Q: The target is the type III secretion chaperone SycN from Comamonas: MSMEQALADLGHRIGIAALAPGPNDSLQLRFASGAALGVARQGEQVVVHLSEPVAAHEATVLLLRAMKRAALPEAGAAAIQPGLFSADGQDWLVLALRLAEQGLGARELEQAMQGLQTLLQRLRSD

The starting minibinder is: MLKITDKVVFKLANGEKNALIKTEKGDPAQIFPADENNNVIPLGDEEVSDSESLKSLEELKELIKKEFGDFYKEIGRDPDEFELV

Folding the sequences together gives this model.
């Protein structure tokens, strides 16, 4: 299943009509919480990423915490890659996950989204 | 479009990589996921902006090296498992 079909099916499951990648083979959703979900094709893979604004004084600490959790064996089923960047006058902590596009479905996308959200919540509760 | 002028890639014990980059706007550095070929994984059409919370590329590189050296010793792993690629 392609990324386009997986997103369309996901849209039906979560009630978002016409969920589809844009011209750059990517999609971004902004939530009321301020968090941003991204889905983008990169070669034979689909990158799912969840980011949220972080306070300037905690940005580096949260990044290091995320990197240390990602470095431990079996922190989760899939290898998560954290990042930190500045955009729109805010610092964003991002967690990214790469999935093979071959065989990708809405269930796999939803599971990836939930896994990223769970880890992001855990980083803040330390 | 992100134009990278400097890049340092870190490989973690789980095999995944992060890229510490500097763009043509200079410091401060940004950190992105990286793929198996050491390419930055772009996360949208981000316009890099100034931030007082982010460090220069060299400062952040040295901080990460120190923190992971200490971290690996603390959990009983070889500090040399942290790699610059």
């Amino acid at each position: 299943m392609s990324m386009e079909q997986a997103l369309a099916d996901l849209g039906h499951r979560i009630g978002i009509a016409a969920l589809a990648p844009g011209p750059n083979d990517s999609l971004q959703l902004r939530f009321a919480s301020g968090a941003a979900l991204g889905v983008a094709r990169q070669g034979e893979q689909v990158v799912v990423h969840l980011s949220e604004p972080v306070a300037a004084h905690e940005a580096t600490v949260l990044l290091l915490r995320a990197m240390k959790r990602a470095a431990l064996p079996e922190a989760g089923a899939a290898a998560i890659q954290p990042g930190l960047f500045s955009a729109d006058g805010q610092d964003w902590l991002v967690l990214a996950l790469r999935l093979a596009e071959q065989g990708l479905g809405a269930r796999e996308l939803e599971q990836a989204m939930q896994g990223l959200q769970t880890l992001l919540q855990r980083l803040r509760s330390d | 479009m992100l134009k990278i002028t400097d890049k340092v890639v870190f490989k973690l014990a789980n095999g995944e990589k992060n890229a510490l980059i500097k763009t043509e706007k200079g410091d401060p550095a940004q950190i992105f996921p990286a793929d198996e070929n050491n390419n930055v994984i772009p996360l949208g059409d981000e316009e890099v902006s100034d931030s007082e919370s982010l460090k220069s590329l060299e400062e952040l590189k040295e901080l990460i090296k120190k923190e992971f050296g200490d971290f690996y010793k603390e959990i009983g792993r070889d500090p040399d498992e942290f790699e610059l690629v």

A: Every structure and every change in binding described here is computed, not measured.

Q: The first round is Glu46Leu + Ser53Met + Ile64Leu. Binder Glu46 rests on target Phe85, Ser53 touches target Ala56 and hydrogen-bonds to Asp91, and Ile64 meets target Met67. Does this raise, lower or preserve binding?

A: It is predicted to preserve it, so the starting design stays the parent sequence. Both leucines keep the old partners. Met53 spreads over target Ala56, Ala59, Leu84 and Phe85 but loses the hydrogen bond, so gains and losses may cancel.

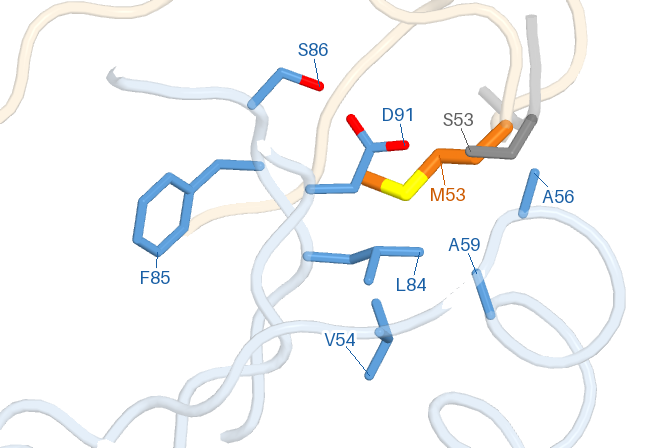
Ser53Met near target Ala56, Leu84, Phe85 and Asp91, with the old side chain gray, the new one orange and target residues blue. Here and below, any dashes link polar atoms that lie close in one sampled model; some don't hold up in repeat predictions, and the text doesn't count them.

Q: Would Glu46Ile alone, at that loop position on target Phe85, hurt the binder's grip?

A: No, it should improve it, and the swap is kept. Ile46 still meets Phe85, and binder Asp45 gains a hydrogen bond to target Asn24. An aromatic ring plausibly favors a nonpolar neighbor over a charged one, a benefit the other swaps may have masked with leucine.

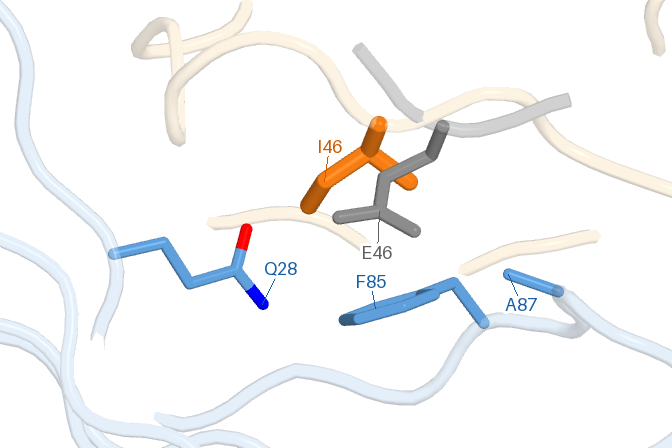
Glu46Ile beside target Phe85 and Ala87.

Q: Binder Glu36 forms a salt bridge with target Arg98, and Leu43 lies against target His49 and Val94. What is the expected outcome of Glu36Gln + Leu43Ile?

A: Probably diminished binding. Neutral Gln36 only grazes Arg98, while Ile43 keeps both neighbors but loses a backbone hydrogen bond to His49. Either loss could be responsible.

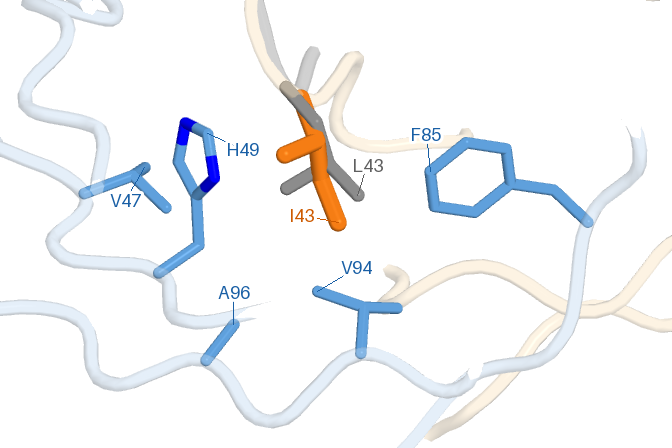
Leu43Ile near target His49, Phe85 and Val94.

Q: Binder loop residues Ser49 and Ser51 hydrogen-bond to the target, the first with Ser86 and Ala87, the second with Ser86 and Asp91. What is the net effect of Ser49Ala + Ser51Ala?

A: A large predicted loss, with no reliable placement of the binder. Alanine has no hydroxyl, so this loop probably depends on side-chain hydrogen bonds from one or both serines.

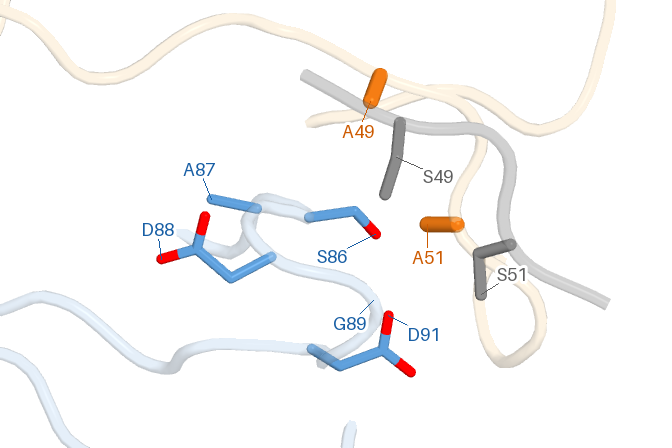
Ser49Ala + Ser51Ala beside target Ser86, Ala87 and Asp91.

Q: Leu60, in the binder's helix, just brushes target Thr60. Should I expect Leu60Glu to boost binding?

A: No, expect no real change, and the parent sequence stands. Glutamate is equally distant, suggesting an edge position that tolerates charge. Binder Leu63 and Ile64 lose contacts without evident cost.

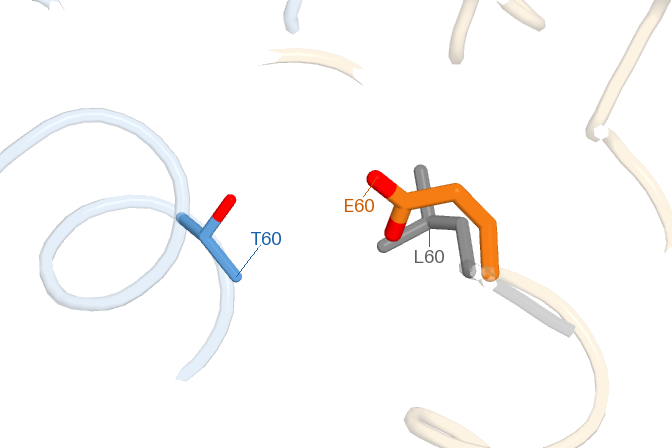
Leu60Glu near target Thr60.

Q: In the same helix, Phe68 lies against target Met67 and Lys68. Does Phe68Met raise, lower or preserve binding?

A: It raises predicted binding and is carried forward. Met68 keeps both partners, while binder Tyr72 reaches target Ala71, binder Phe82 reaches Met67, and binder Asn14 bonds to the backbone of target Ile80. A flexible side chain may let the surfaces settle together better than a rigid ring does.

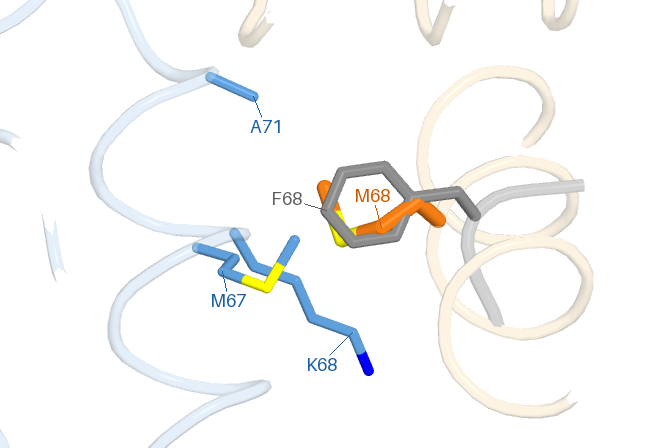
Phe68Met against target Met67, Lys68 and Ala71.

Q: Binder Asn39 has no lasting target contact, and Leu60 sits at the fringe of target Thr60. Would Asn39Glu + Leu60Met hurt the grip?

A: No, it is predicted to improve, and both swaps stay. Met60 now rests against Thr60, perhaps thanks to its longer reach. Glu39 finds no partner, but an indirect contribution cannot be excluded.

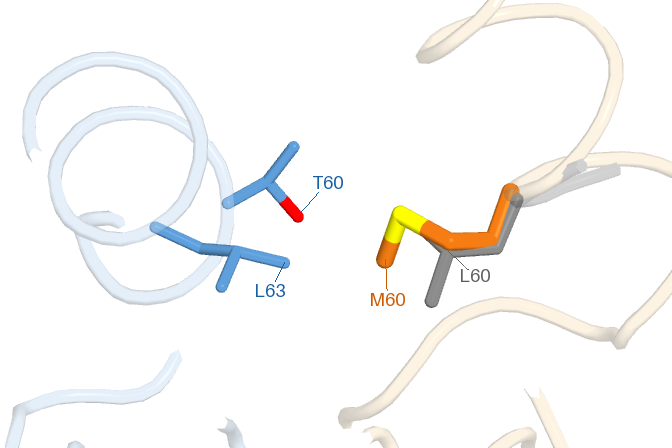
Leu60Met near target Thr60 and Leu63.

Q: Binder Asn18 hydrogen-bonds to the backbone of target Pro82, and Glu67 touches target Leu64 and pairs with Lys68. What is the expected outcome of Asn18Tyr + Glu67Trp?

A: Probably weaker binding. Tyr18 meets target Met67 instead, and Trp67 lies on Leu64 and Lys68 without a salt bridge. The added aromatic surface apparently fails to repay the lost polar interactions.

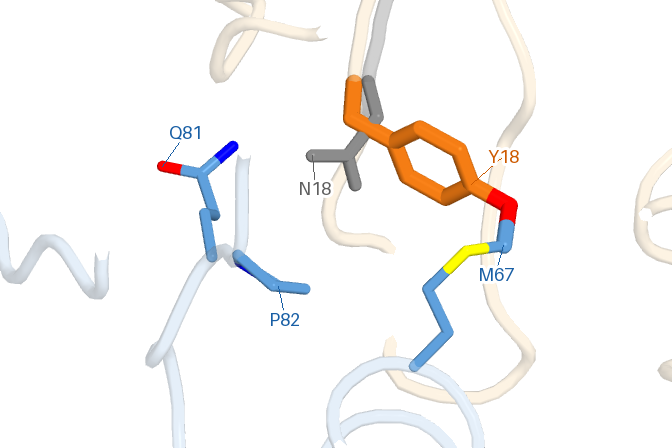
Asn18Tyr near target Met67, Gln81 and Pro82.

Q: Phe71, on the binder's helix, contacts target Lys68 and Leu72. What is the net effect of Phe71Tyr?

A: No net effect is predicted, so phenylalanine stays. Tyr71 keeps Lys68 but slips off Leu72. The ring may be what counts, with the hydroxyl adding little.

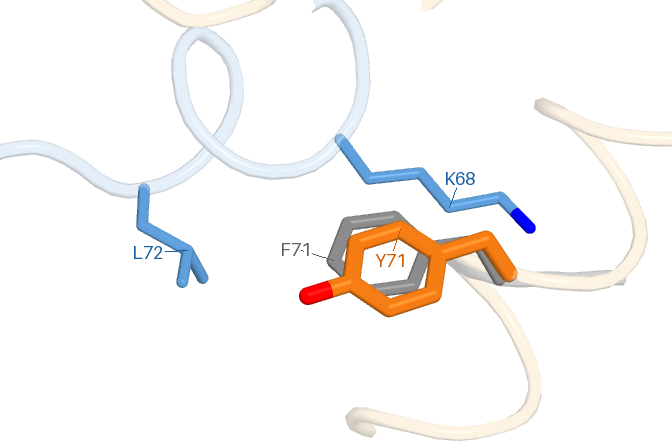
Phe71Tyr beside target Lys68 and Leu72.

Q: Ala13, in a binder loop, only skims target Ala71. Should I expect Ala13Leu to boost binding?

A: No, expect a steep decline, with no dependable bound arrangement. The loop probably runs too close to the target's helix to accommodate leucine.

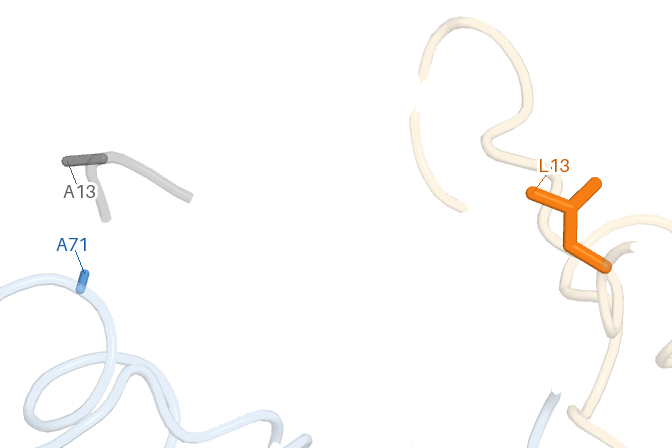
Ala13Leu, laid onto the earlier design's pose, near target Ala71.

Q: Next is Ala13Gly + Lys17Tyr, changing that same alanine and a strand residue whose backbone bonds to target Gln81. Does it raise, lower or preserve binding?

A: It raises it in the prediction, and both swaps join the parent sequence. Gly13 skims target Ala70 and Ala71, and Tyr17 keeps the backbone bond. Binder Asn14 gains a backbone-to-backbone hydrogen bond with Ala70, and binder Leu12 reaches Gln81. Glycine may let the loop nestle closer, though tyrosine could also contribute.

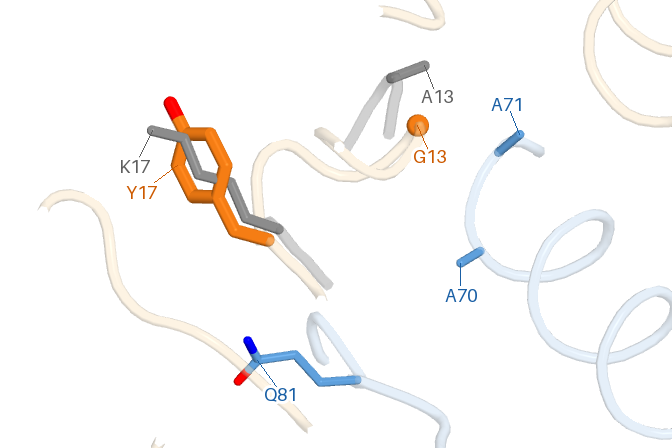
Ala13Gly + Lys17Tyr near target Ala70, Ala71 and Gln81.

Q: Binder Ile31 touches target Leu63, Gly83 and Leu84, pairing backbones with Leu84, while Asp50 hardly reaches target Ser86. Would Ile31Leu + Asp50Pro hurt the grip?

A: No, predicted binding holds steady, and neither swap is adopted. Leu31 retains the backbone pairing and Pro50 stays peripheral. Binder Ser49 and Ser51 lose bonds to Ser86, perhaps offset as binder Glu36 regains a salt bridge to target Arg98, which comes and goes between models.

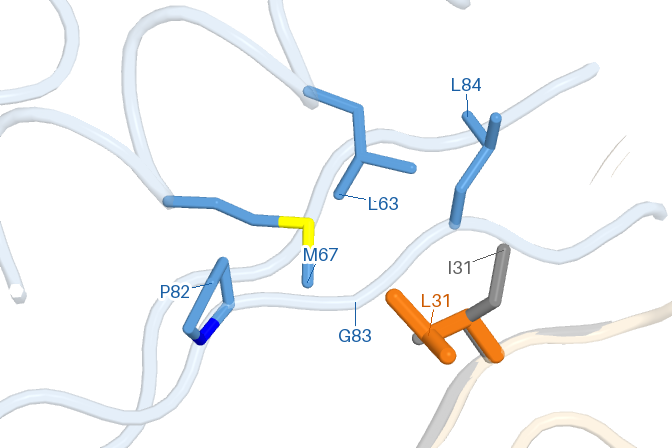
Ile31Leu among target Leu63, Gly83 and Leu84.

Q: Binder Leu12 rests on target Gln81, and Ile46 on target Phe85. What is the expected outcome of Leu12His + Ile46Val?

A: Probably reduced binding. His12 meets target Met67 instead, and binder Asn14 loses its backbone pairing with target Ala70. Val46 still touches Phe85 but offers less nonpolar surface. Either change could explain the drop.

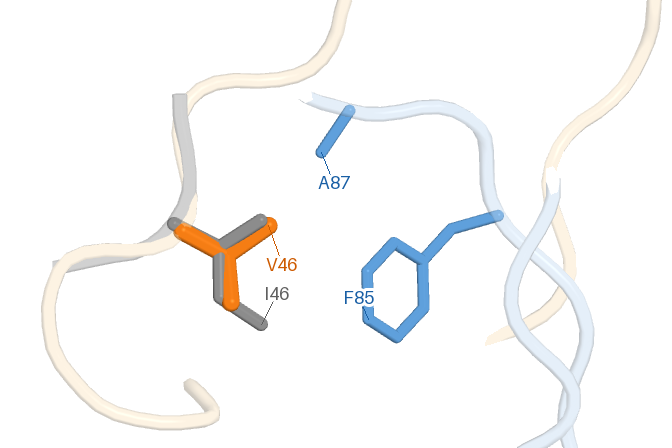
Ile46Val beside target Phe85 and Ala87.

Q: On the binder's strands, Phe10 touches target Met67, while Glu16 lies along target Ala79 and Gln81 and pairs with Arg98. What is the net effect of Phe10Trp + Glu16Tyr?

A: A net loss in computed binding. Trp10 keeps Met67 and Tyr16 keeps Ala79 and Gln81, but the salt bridge disappears, as do binder Asn14's backbone pairing with target Ala70 and its bond to Ile80. Lost charge or added bulk may unsettle this loop.

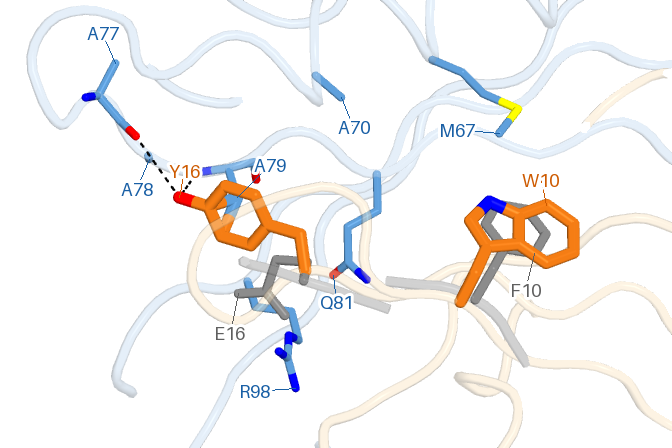
Phe10Trp + Glu16Tyr near target Met67, Ala79, Gln81 and Arg98.

Q: Binder Ile31 pairs with target Leu84, Leu43 touches target His49 and Val94, and binder Leu63 meets target Leu64. Should I expect Ile31Leu + Leu43Val + Leu63Phe to boost binding?

A: Yes, a boost is likely, and all three are kept. Leu31 retains the pairing, Val43 keeps its neighbors, and Phe63 spans target Thr60 and Leu64. Binder Gln30 gains a bond to target Ser86 and Glu36 again pairs with target Arg98, though Ile46 leaves target Phe85. The broader ring may cover the target's helix better, but no swap is isolated.

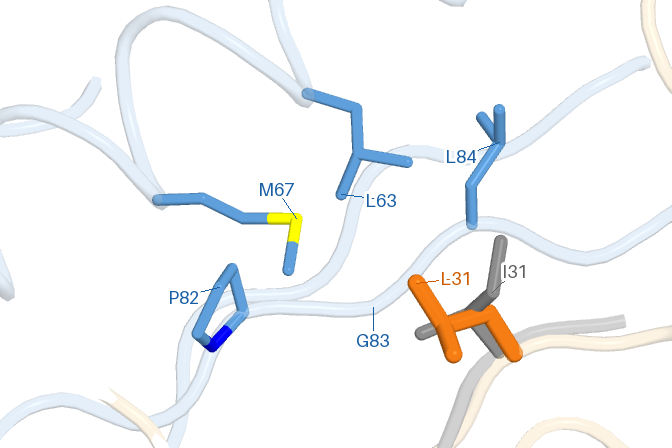
Ile31Leu near target Leu63, Pro82, Gly83 and Leu84.

Q: Binder Phe71 still covers target Lys68 and Leu72. Does Phe71Thr raise, lower or preserve binding?

A: It lowers predicted binding. Thr71 touches only target Ala71, and binder Asn14 loses its backbone pairing with target Ala70. Since tyrosine is tolerated, this position probably needs the reach of a large ring.

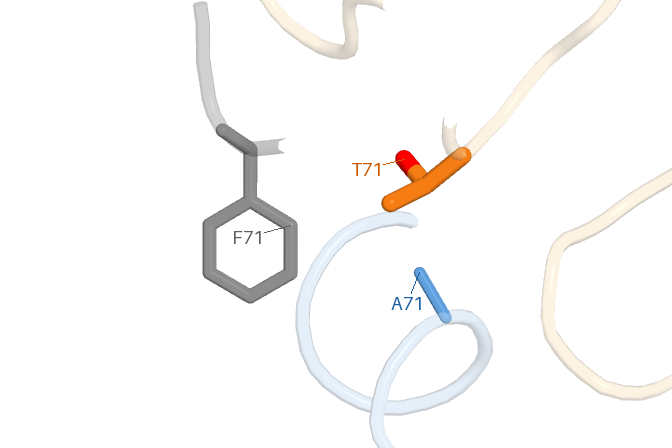
Phe71Thr near target Ala71, with the old binder laid onto the new pose.

Q: Binder Leu54 lies across target Leu84, Phe85 and Ser86, Met68 meets target Met67 and Lys68, and Tyr72 touches target Ala71. Would Leu54Ile + Met68Phe + Tyr72Arg hurt the grip?

A: Yes, it is predicted to weaken greatly. Ile54 keeps its partners and adds target Asp91, Phe68 trades Lys68 for Ala71, and Arg72 has no stable partner. Undoing the favorable methionine and losing the tyrosine ring are plausible causes, though their shares are unknown.

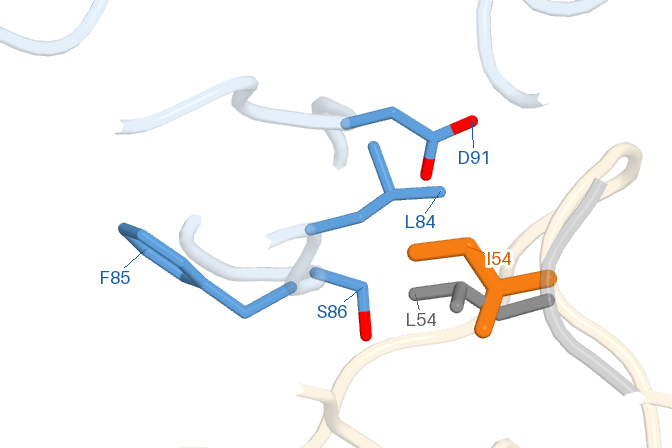
Leu54Ile against target Leu84, Phe85, Ser86 and Asp91.

Q: Binder Gly13 lightly touches target Ala70 and Ala71, and Asp78 has no consistent target contact. What is the expected outcome of Gly13Ala + Asp78Ser?

A: Probably diminished binding. Ala13 presses on Ala71, binder Asn14 loses its backbone pairing with Ala70, and Ser78 stays unengaged. Even a methyl may hold the loop away, which fits the earlier leucine and glycine results, though the serine could matter indirectly.

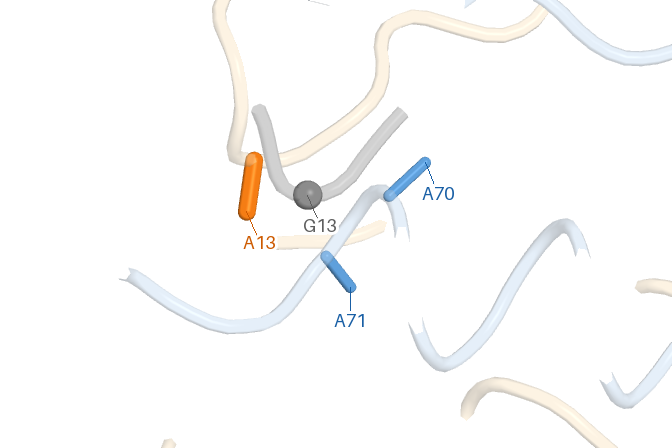
Gly13Ala beside target Ala70 and Ala71.

Q: Binder Phe32 rests on target Phe85, Val43 on target His49 and Val94, and Glu67 on target Leu64. What is the net effect of Phe32Thr + Val43Leu + Glu67Tyr?

A: A large predicted loss. Thr32 leaves Phe85 and only brushes target Pro82, Leu43 adds a contact with Phe85, and Tyr67 stays on Leu64. Binder Glu36 also loses its salt bridge. Leucine serves at 43 in earlier parent sequences, so the missing ring at 32 is a likelier cause, although Tyr67 may share the blame.

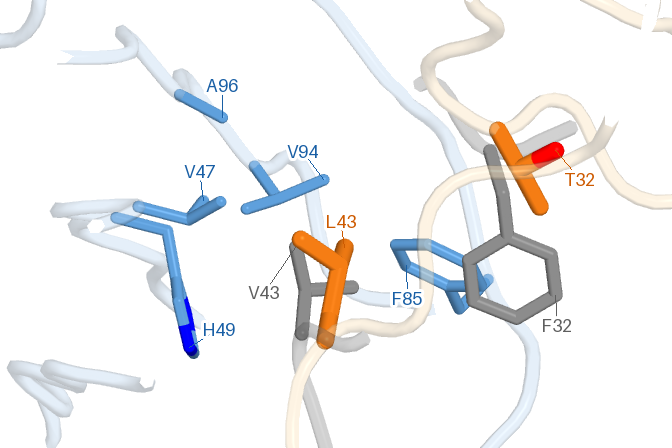
Phe32Thr + Val43Leu near target His49, Phe85 and Val94.

Q: Which design comes out best overall?

A: The one carrying Ala13Gly + Lys17Tyr + Ile31Leu + Asn39Glu + Leu43Val + Glu46Ile + Leu60Met + Leu63Phe + Phe68Met. It is predicted to bind far better than the start, with a confidently modelled interface.

Its sequence is: MLKITDKVVFKLGNGEYNALIKTEKGDPAQLFPADENNEVIPVGDIEVSDSESLKSLEEMKEFIKKEMGDFYKEIGRDPDEFELV

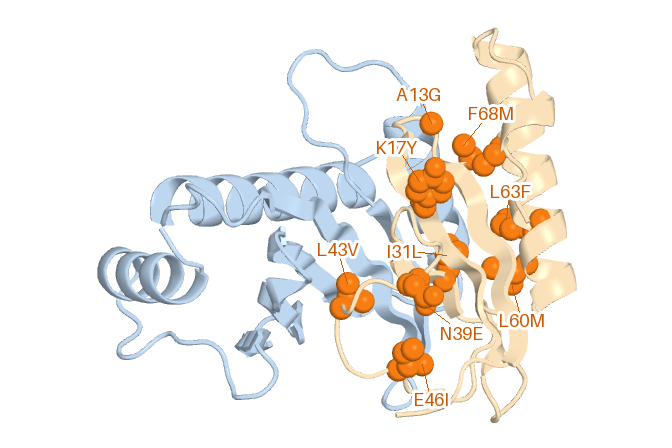
The final complex, with the target pale blue, the binder pale orange and side chains that differ from the start as orange spheres.

Q: What does this target want from a binder?

A: The predictions favor backbone hydrogen bonds from binder positions 17, 31 and 34 to target Gln81 and Leu84, supported by nonpolar side chains: a ring at 32 against target Phe85, valine or leucine at 43, and leucine at 54. Isoleucine is favored over glutamate at 46, although its contact does not persist.

Along the target's helix from Thr60 to Leu72, they favor nonpolar cover from binder Phe63, a flexible Met68 and aromatic residues at 71 and 72. Glycine at binder 13 appears to let Asn14 pair with target Ala70. The favored polar anchors are binder Glu16 and Glu36 at target Arg98, Asn18 at target Pro82, and Ser49 and Ser51 along target Ser86 to Asp91.

Several of these preferences rest on combined swaps and remain tentative. The predictions argue against bulk at binder 13, removing both serine hydroxyls, shrinking the rings at 32 or 71, and trading polar anchors for large aromatics.